Side-chain replacements in a minibinder against an S1 RNA-binding domain-containing protein from Streptomycetaceae

Target sequence: MIIAEMRSGQVTLSLKALQEDPLIRFADQAGRILNGPITKIVPFGVFVQLAPDIVGFLHLSELTDEPAETPDQLVDEGQLITVKVAEVDLQRHRVRLGAAGGADGS

Starting binder sequence: SARARVDAFKEMVRRLVNEVGSEALRRLGNRIIAYFEGLLNAGRDAEVMNEIDTAEDFFRIAAEREKRRLAQ

The predicted pose of the binder on its target:
């Protein structure tokens, strides 16, 4: 490692600690297209498993333009869904997802 | 507390619905509130605390989109 440890970095995370958090690798993947199963449906969207320790959230507005529709009318728990990584929030340990663009050759 | 967060969310919904003046937004907000009230009634406070920030972010965006839609 070019940077192994900082002696006075009480307020600074070490590079080693950052590389051990799988979410750090997701920070480089904004814009990438991924597949994952829906793990939970709520009235404002769906949670999607992206990796063993990483769950992302896709807003209802990315599933439909119709505010009257609910996510459980559009998708099912366990369904594999194609999504795009929109934003990675390291402080809250969350990934916000976006639509993958619709026409993916289905 | 989970109750305090849900109560704050309800007030945010009321404020944004009044500002936008959309029946569709009101129904959406009420549906989300009913979901969180259901979690509280079932003692599932951890899920409330885990999800309420995401719901707030969603509803702010939904309100802004509805406001822009109505302005067209």
């Amino acid at each position: 490692m070019i940077i192994a440890e900082m002696r006075s970095g009480q307020v600074t995370l070490s590079l080693k600690a950052l590389q051990e958090d799988p979410l750090i690798r997701f920070a480089d993947q904004a814009g990438r297209i991924l597949n994952g199963p829906i793990t939970k449906i709520v009235p404002f969207g769906v949670f999607v498993q992206l990796a063993p320790d990483i769950v992302g959230f896709l807003h209802l507005s990315e599933l439909t333009d119709e505010p009257a529709e609910t996510p459980d009318q559009l998708v099912d728990e366990g369904q594999l869904i194609t999504v795009k990584v929109a934003e990675v929030d390291l402080q809250r340990h969350r990934v916000r997802l976006g639509a993958a663009g619709g026409a993916d050759g289905s | 507390s989970a109750r305090a967060r849900v109560d704050a969310f309800k007030e945010m919904v009321r404020r944004l619905v009044n500002e936008v003046g959309s029946e569709a937004l009101r129904r959406l907000g009420n549906r989300i509130i009913a979901y969180f009230e259901g979690l509280l009634n079932a003692g599932r406070d951890a899920e409330v605390m885990n999800e309420i920030d995401t719901a707030e972010d969603f509803f702010r965006i939904a309100a802004e989109r509805e406001k822009r839609r109505l302005a067209q």

All structures and binding effects below came from computation rather than measurement.

1. After N50Y and T54W, both in helix 3, the binder was predicted to bind more tightly. Thr54 had touched target Phe44 and Phe57 and hydrogen-bonded to Arg94. Trp54 lost that bond but spread its indole over target Phe44, Phe47, Phe57, Arg94, Val95 and Arg96. At binder position 50, a backbone hydrogen bond to Arg94 gave way to tyrosine packing against Phe47. Broader coverage of this aromatic patch probably helped, although neither replacement was tested alone. The variant became the parent.

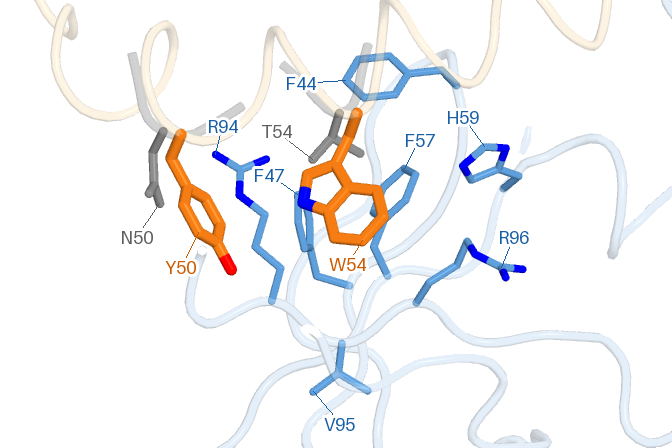
T54W and N50Y near target Phe44, Phe47, Phe57 and Arg94, with old side chains in gray, new ones in orange and target residues in blue. Here and below, any dashes link polar atoms that lie close in one sampled model; some don't hold up in repeat predictions, and the text doesn't count them.

2. E51Y, in helix 3, lowered the predicted affinity. Glu51 had formed a salt bridge with target Lys40 and rested against Phe47; tyrosine touched both but offered no negative charge. Binder Tyr35 also lost its hydrogen bond to Lys40, and both Tyr35 and Trp54 lost contact with target Phe44. A new hydrogen bond from binder Arg65 to target Ser61 apparently did not compensate, and Glu51 was retained.

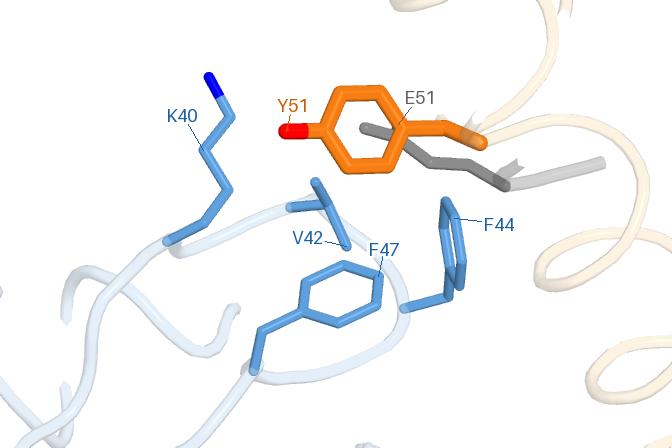
E51Y with target Lys40, Val42, Phe44 and Phe47.

3. The variant carrying R31K in helix 2 and E47L in helix 3 was modelled as a looser binder than the parent. Lys31 lay against target Thr70 as arginine had. Leu47, however, only grazed target Lys40, with which Glu47 had formed a salt bridge. Losing that charge pair was the likelier cause, even though binder Arg44 no longer sat near the like-charged Lys40. Neither replacement was kept.

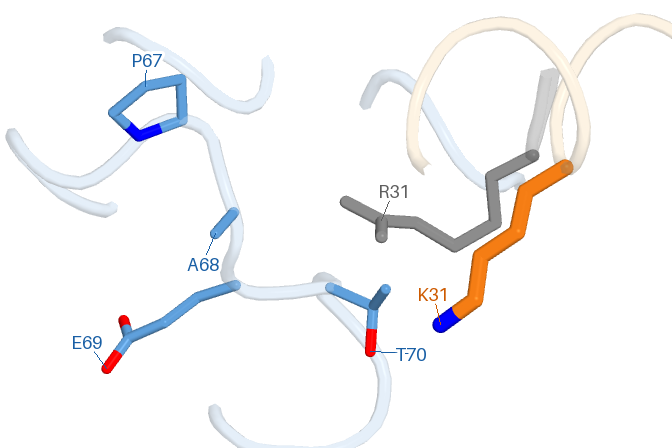
R31K beside target Pro67, Ala68, Glu69 and Thr70.

4. For A55M, in helix 3, the affinity prediction was a large decline from the parent. Methionine contacted target Phe44 just as alanine had, but the neighbouring binder Trp54 lost its contact with that ring. This suggested that the site had room only for a small side chain, and that added bulk disturbed the surrounding fit. Ala55 stayed.

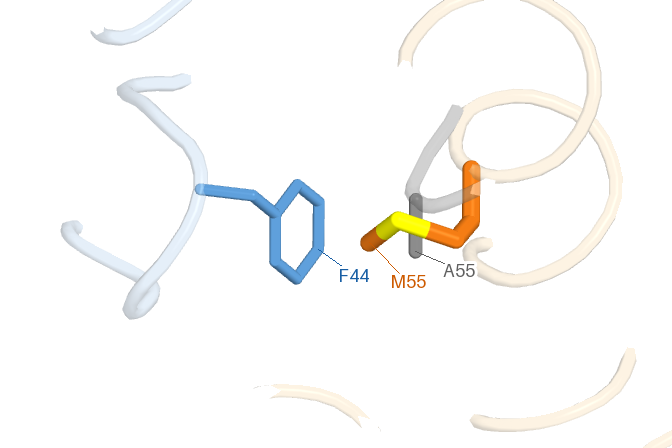
A55M next to target Phe44.

5. Given A24I and I32F, both in helix 2, binding was expected to diminish. Neither alanine nor isoleucine at position 24 made a lasting contact with the target. Phe32 kept the contact of Ile32 with target Phe44 and also reached Pro43. The contacts did not explain the decline, and the parent was unchanged.

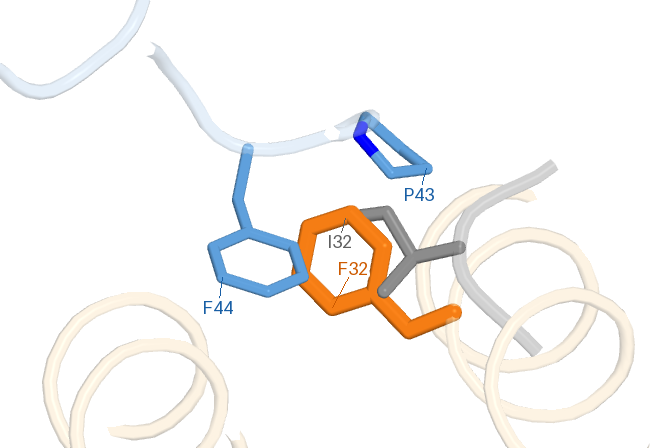
I32F with target Pro43 and Phe44.

6. Predicted binding, given Y35W in helix 2 with E47D and A55Q in helix 3, dropped sharply. The variant could not be placed reliably on the target, so its contacts were unknown. In the parent, Tyr35 hydrogen-bonded to target Lys40 and lay across Val42, Pro43 and Phe44. Tryptophan lacked its hydroxyl, aspartate shortened the reach toward Lys40, and glutamine enlarged Ala55. Any of these could have contributed, and none was kept.

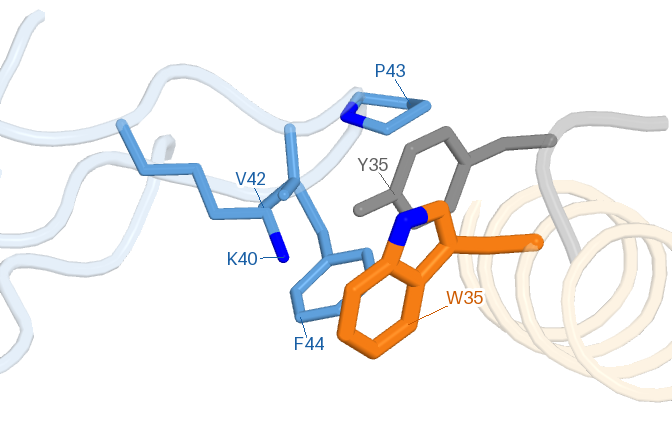
Y35W with target Lys40, Val42, Pro43 and Phe44.

7. After Y35I, E51K and F58W, the binder was predicted to bind far more loosely, again without a dependable binding geometry. Isoleucine removed the ring and hydroxyl of Tyr35, and lysine put a positive charge where Glu51 had paired with target Lys40. Tryptophan enlarged Phe58, a helix 3 residue that had rested on target Phe44, His59 and Leu60. The effects could not be separated, and the variant was dropped.

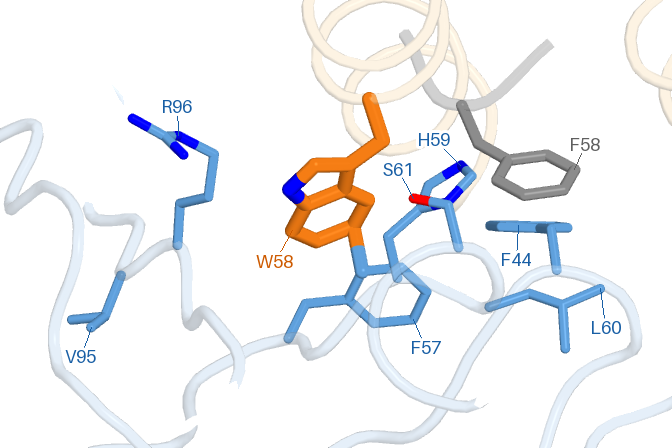
F58W among target Phe44, Phe57, His59, Leu60 and Ser61.

8. D53S, in helix 3, left the predicted affinity about unchanged. Asp53 had only brushed target Arg92 and Arg94, whereas serine formed a hydrogen bond to Arg94. The new bond may have been too peripheral to matter, or may have merely offset the loss of a negative charge near the arginines. Asp53 was retained.

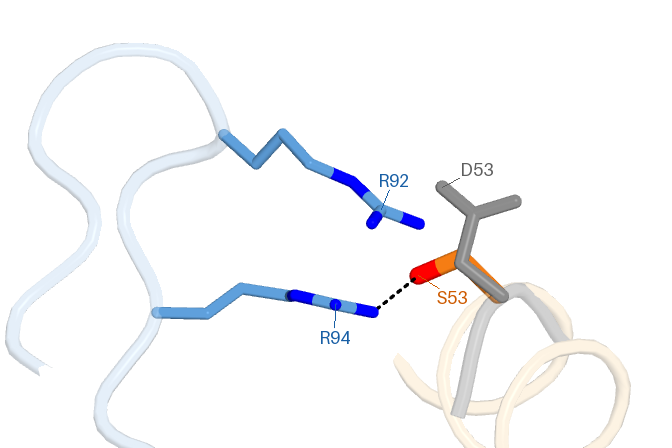
D53S near target Arg92 and Arg94.

9. With Y35L as its only replacement, the variant was modelled as a much looser binder than the parent. Leucine kept the contact with target Val42 but lost Pro43, Phe44 and the hydrogen bond to Lys40. Hydrophobicity alone therefore seemed insufficient here: tyrosine supplied both a flat ring for the nonpolar surface and a hydroxyl for the lysine. Tyr35 stayed.

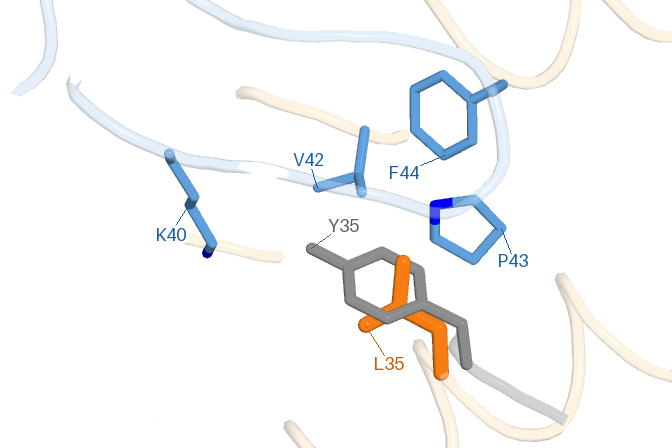
Y35L with target Lys40, Val42, Pro43 and Phe44.

10. For Y50N, W54E and F58Q together, the affinity prediction showed no real departure from the parent. Asn50 exchanged packing on target Phe47 for hydrogen bonds to Arg94. Glu54 kept contact with Phe44 and Phe57 and formed salt bridges with Arg92 and Arg94, but gave up Phe47, Val95 and Arg96. Gln58 retained the contacts of phenylalanine and added hydrogen bonds to target Leu60 and Ser61. Polar gains may have balanced the lost aromatic packing. The variant was not carried forward.

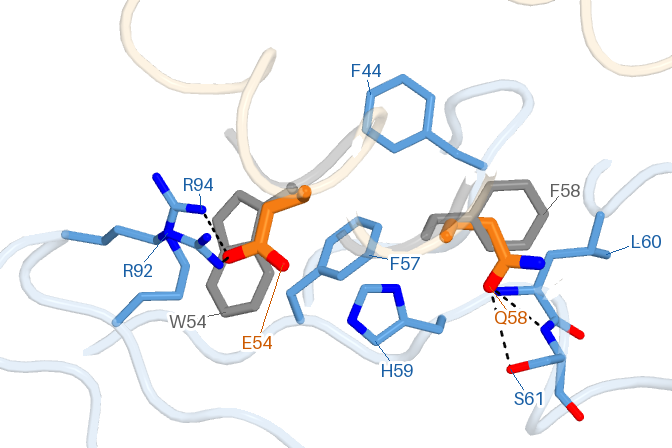
W54E and F58Q with target Phe44, Phe57, His59, Leu60, Ser61, Arg92 and Arg94.

11. Given F58Q alone, binding was expected to improve. Glutamine still lay against target Phe44, His59 and Leu60, while its amide allowed hydrogen bonds to His59, Ser61 and the backbone of Leu60 and Ser61. These polar groups, which a phenyl ring could not satisfy, probably explained the gain. Binder Ala24, Glu51 and Trp54 also picked up contacts with target Pro67, Phe44 and His59, respectively. By comparison, Y50N and W54E together appeared to have cancelled this benefit in variant 10. The F58Q variant became the parent.

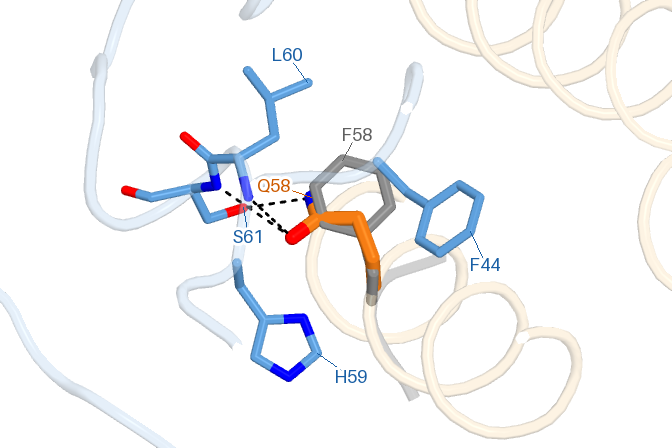
F58Q with target Phe44, His59, Leu60 and Ser61.

12. Predicted binding, given A24M, Y35K and D53E, fell steeply, and no reliable placement emerged. Methionine added bulk where Ala24 now met target Pro67, and glutamate lengthened Asp53, which had only grazed Arg94. Lys35 was the most plausible cause, since it removed the tyrosine and introduced a positive charge near target Lys40, but it was not tested alone. The parent was retained.

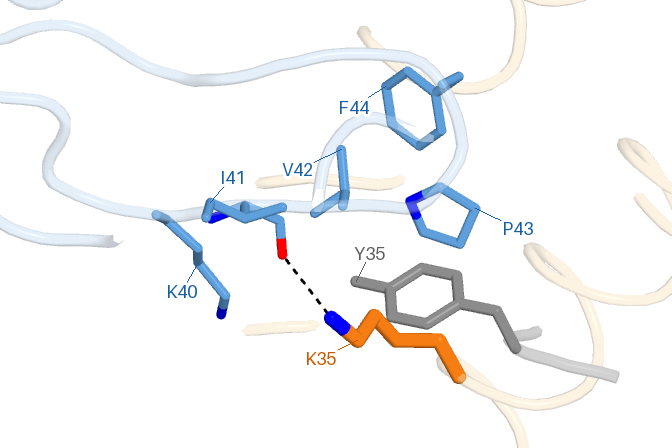
Y35K with target Lys40, Ile41, Val42, Pro43 and Phe44.

13. After L28K in helix 2 and E51S, the binder was predicted to bind much more loosely. Position 28 made only glancing contacts, whether as leucine (target Pro43 and Leu60) or as lysine (Leu60 and Pro67). Ser51 still touched target Phe44 but lost Phe47 and the salt bridge to Lys40, and binder Ile61 lost contact with target His59. As in variant 2, the missing charge pair probably mattered, although Lys28 may have added to the loss. Neither replacement was kept.

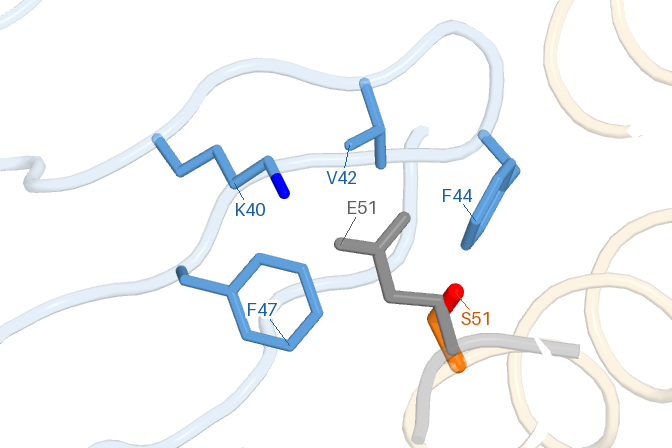
E51S with target Lys40, Val42, Phe44 and Phe47.

14. Y35Q, F36L and E51P together lowered the predicted affinity greatly and left the binding geometry uncertain. The first two removed helix 2 rings that had rested on target Phe44, and the third abolished a salt bridge to Lys40. Proline, lacking a backbone amide hydrogen, could also have distorted helix 3. The variant was set aside.

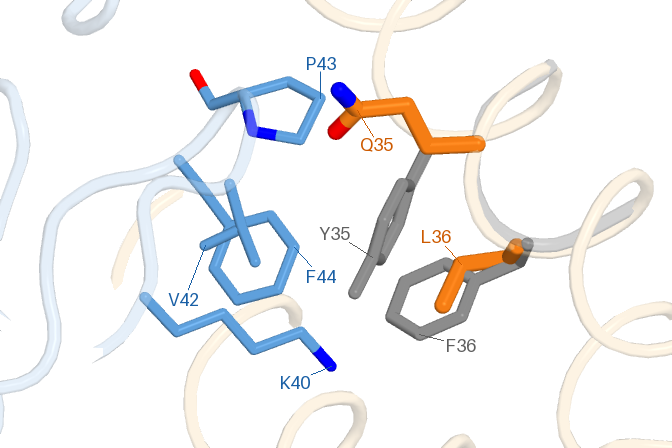
Y35Q and F36L, laid onto the parent's pose, with target Lys40, Val42, Pro43 and Phe44.

15. The variant with E51Y, A55Y and R65Y, all in helix 3, was modelled as a far looser binder than the parent and had no trustworthy placement. It repeated the replacement in variant 2 and put a large ring at the small Ala55 site. It also removed binder Arg65, which had formed a salt bridge with target Asp65 and a hydrogen bond to the backbone of Ser61. The share due to R65Y was unknown, and the parent stood.

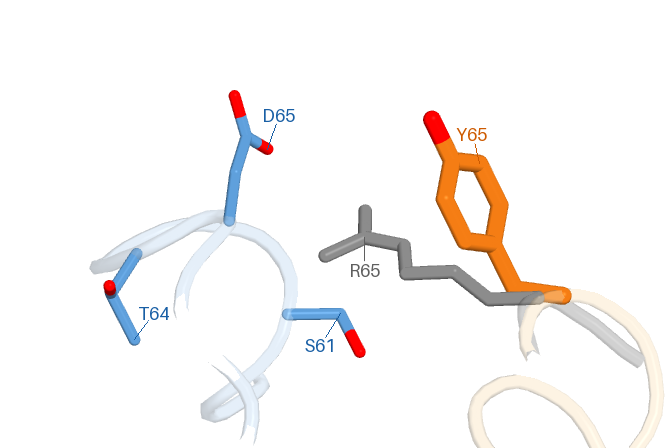
R65Y, laid onto the parent's pose, with target Ser61, Thr64 and Asp65.

16. For R27Q in helix 2 with Y50V and F59M in helix 3, the affinity prediction was an improvement over the parent. Binder positions 27 and 59 had no persistent target contact before or after. Val50 had none either, whereas Tyr50 had touched target Phe47 and made a backbone hydrogen bond to Arg94. The contacts thus did not account for the gain, though they showed that Tyr50 was dispensable in this combination. The variant became the parent.

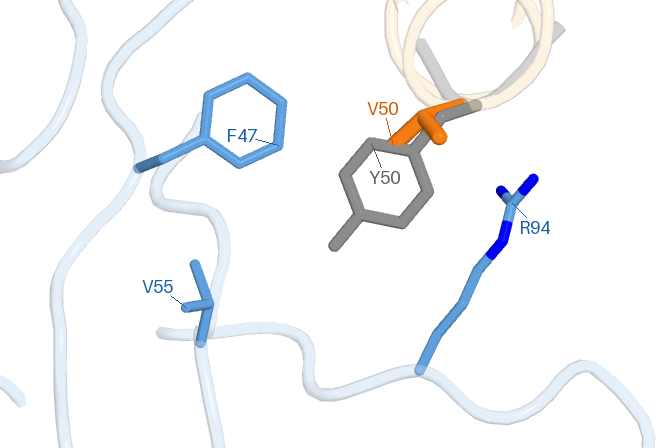
Y50V with target Phe47, Val55 and Arg94.

17. Given R31N and F36M, both in helix 2, binding was expected to remain about the same. Arg31 had hydrogen-bonded to the backbone of target Pro67 and leaned on Thr70, whereas Asn31 only skimmed this loop. Met36 preserved the contact with target Phe44. Binder Leu28 and Ala62 gained contacts with Pro67, and Gln27 with Ala68, which may have made up for the lost arginine. The parent was retained.

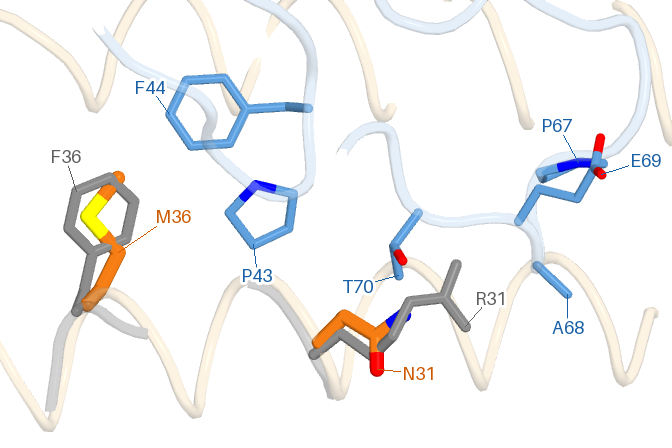
R31N and F36M with target Pro43, Phe44, Pro67, Ala68, Glu69 and Thr70.

The best design was variant 16, which differed from the start by R27Q, N50V, T54W, F58Q and F59M. It ranked far above the starting binder in the predictions, with a confidently modelled interface.

Final binder sequence: SARARVDAFKEMVRRLVNEVGSEALRQLGNRIIAYFEGLLNAGRDAEVMVEIDWAEDQMRIAAEREKRRLAQ

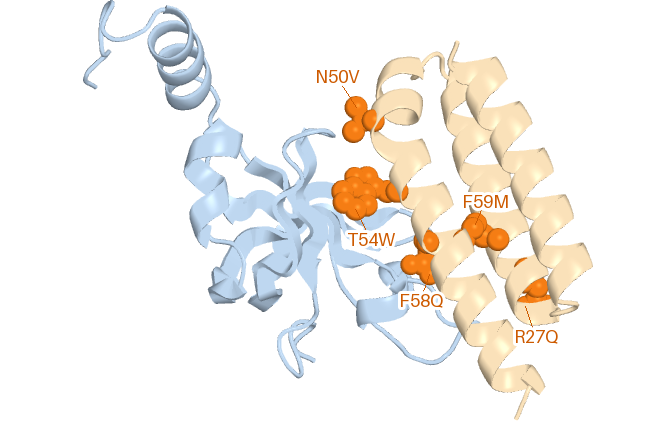
The final complex, with the target in pale blue, the binder in pale orange and side chains that differ from the start as orange spheres.

Overall, the predictions favored a close nonpolar fit around target Phe44, supplied by binder Ile32, Tyr35, Phe36, Trp54 and Ala55. A large aromatic residue suited position 54, from which it covered target Phe47, Phe57 and the strand from Arg94 to Arg96, while position 55 appeared to need a small one. Target Lys40 was best met by glutamates at binder positions 47 and 51 together with the hydroxyl of Tyr35. Near target His59, Leu60 and Ser61, glutamine at position 58 was preferred to phenylalanine, probably because it could both pack and hydrogen-bond. The final model also paired binder Asp53 with target Arg94 and binder Arg65 with target Asp65, although serine was tolerated at 53, as were Asn31 and Met36 together. The predictions argued against replacing Tyr35, enlarging Ala55 or removing the negative charges that faced Lys40.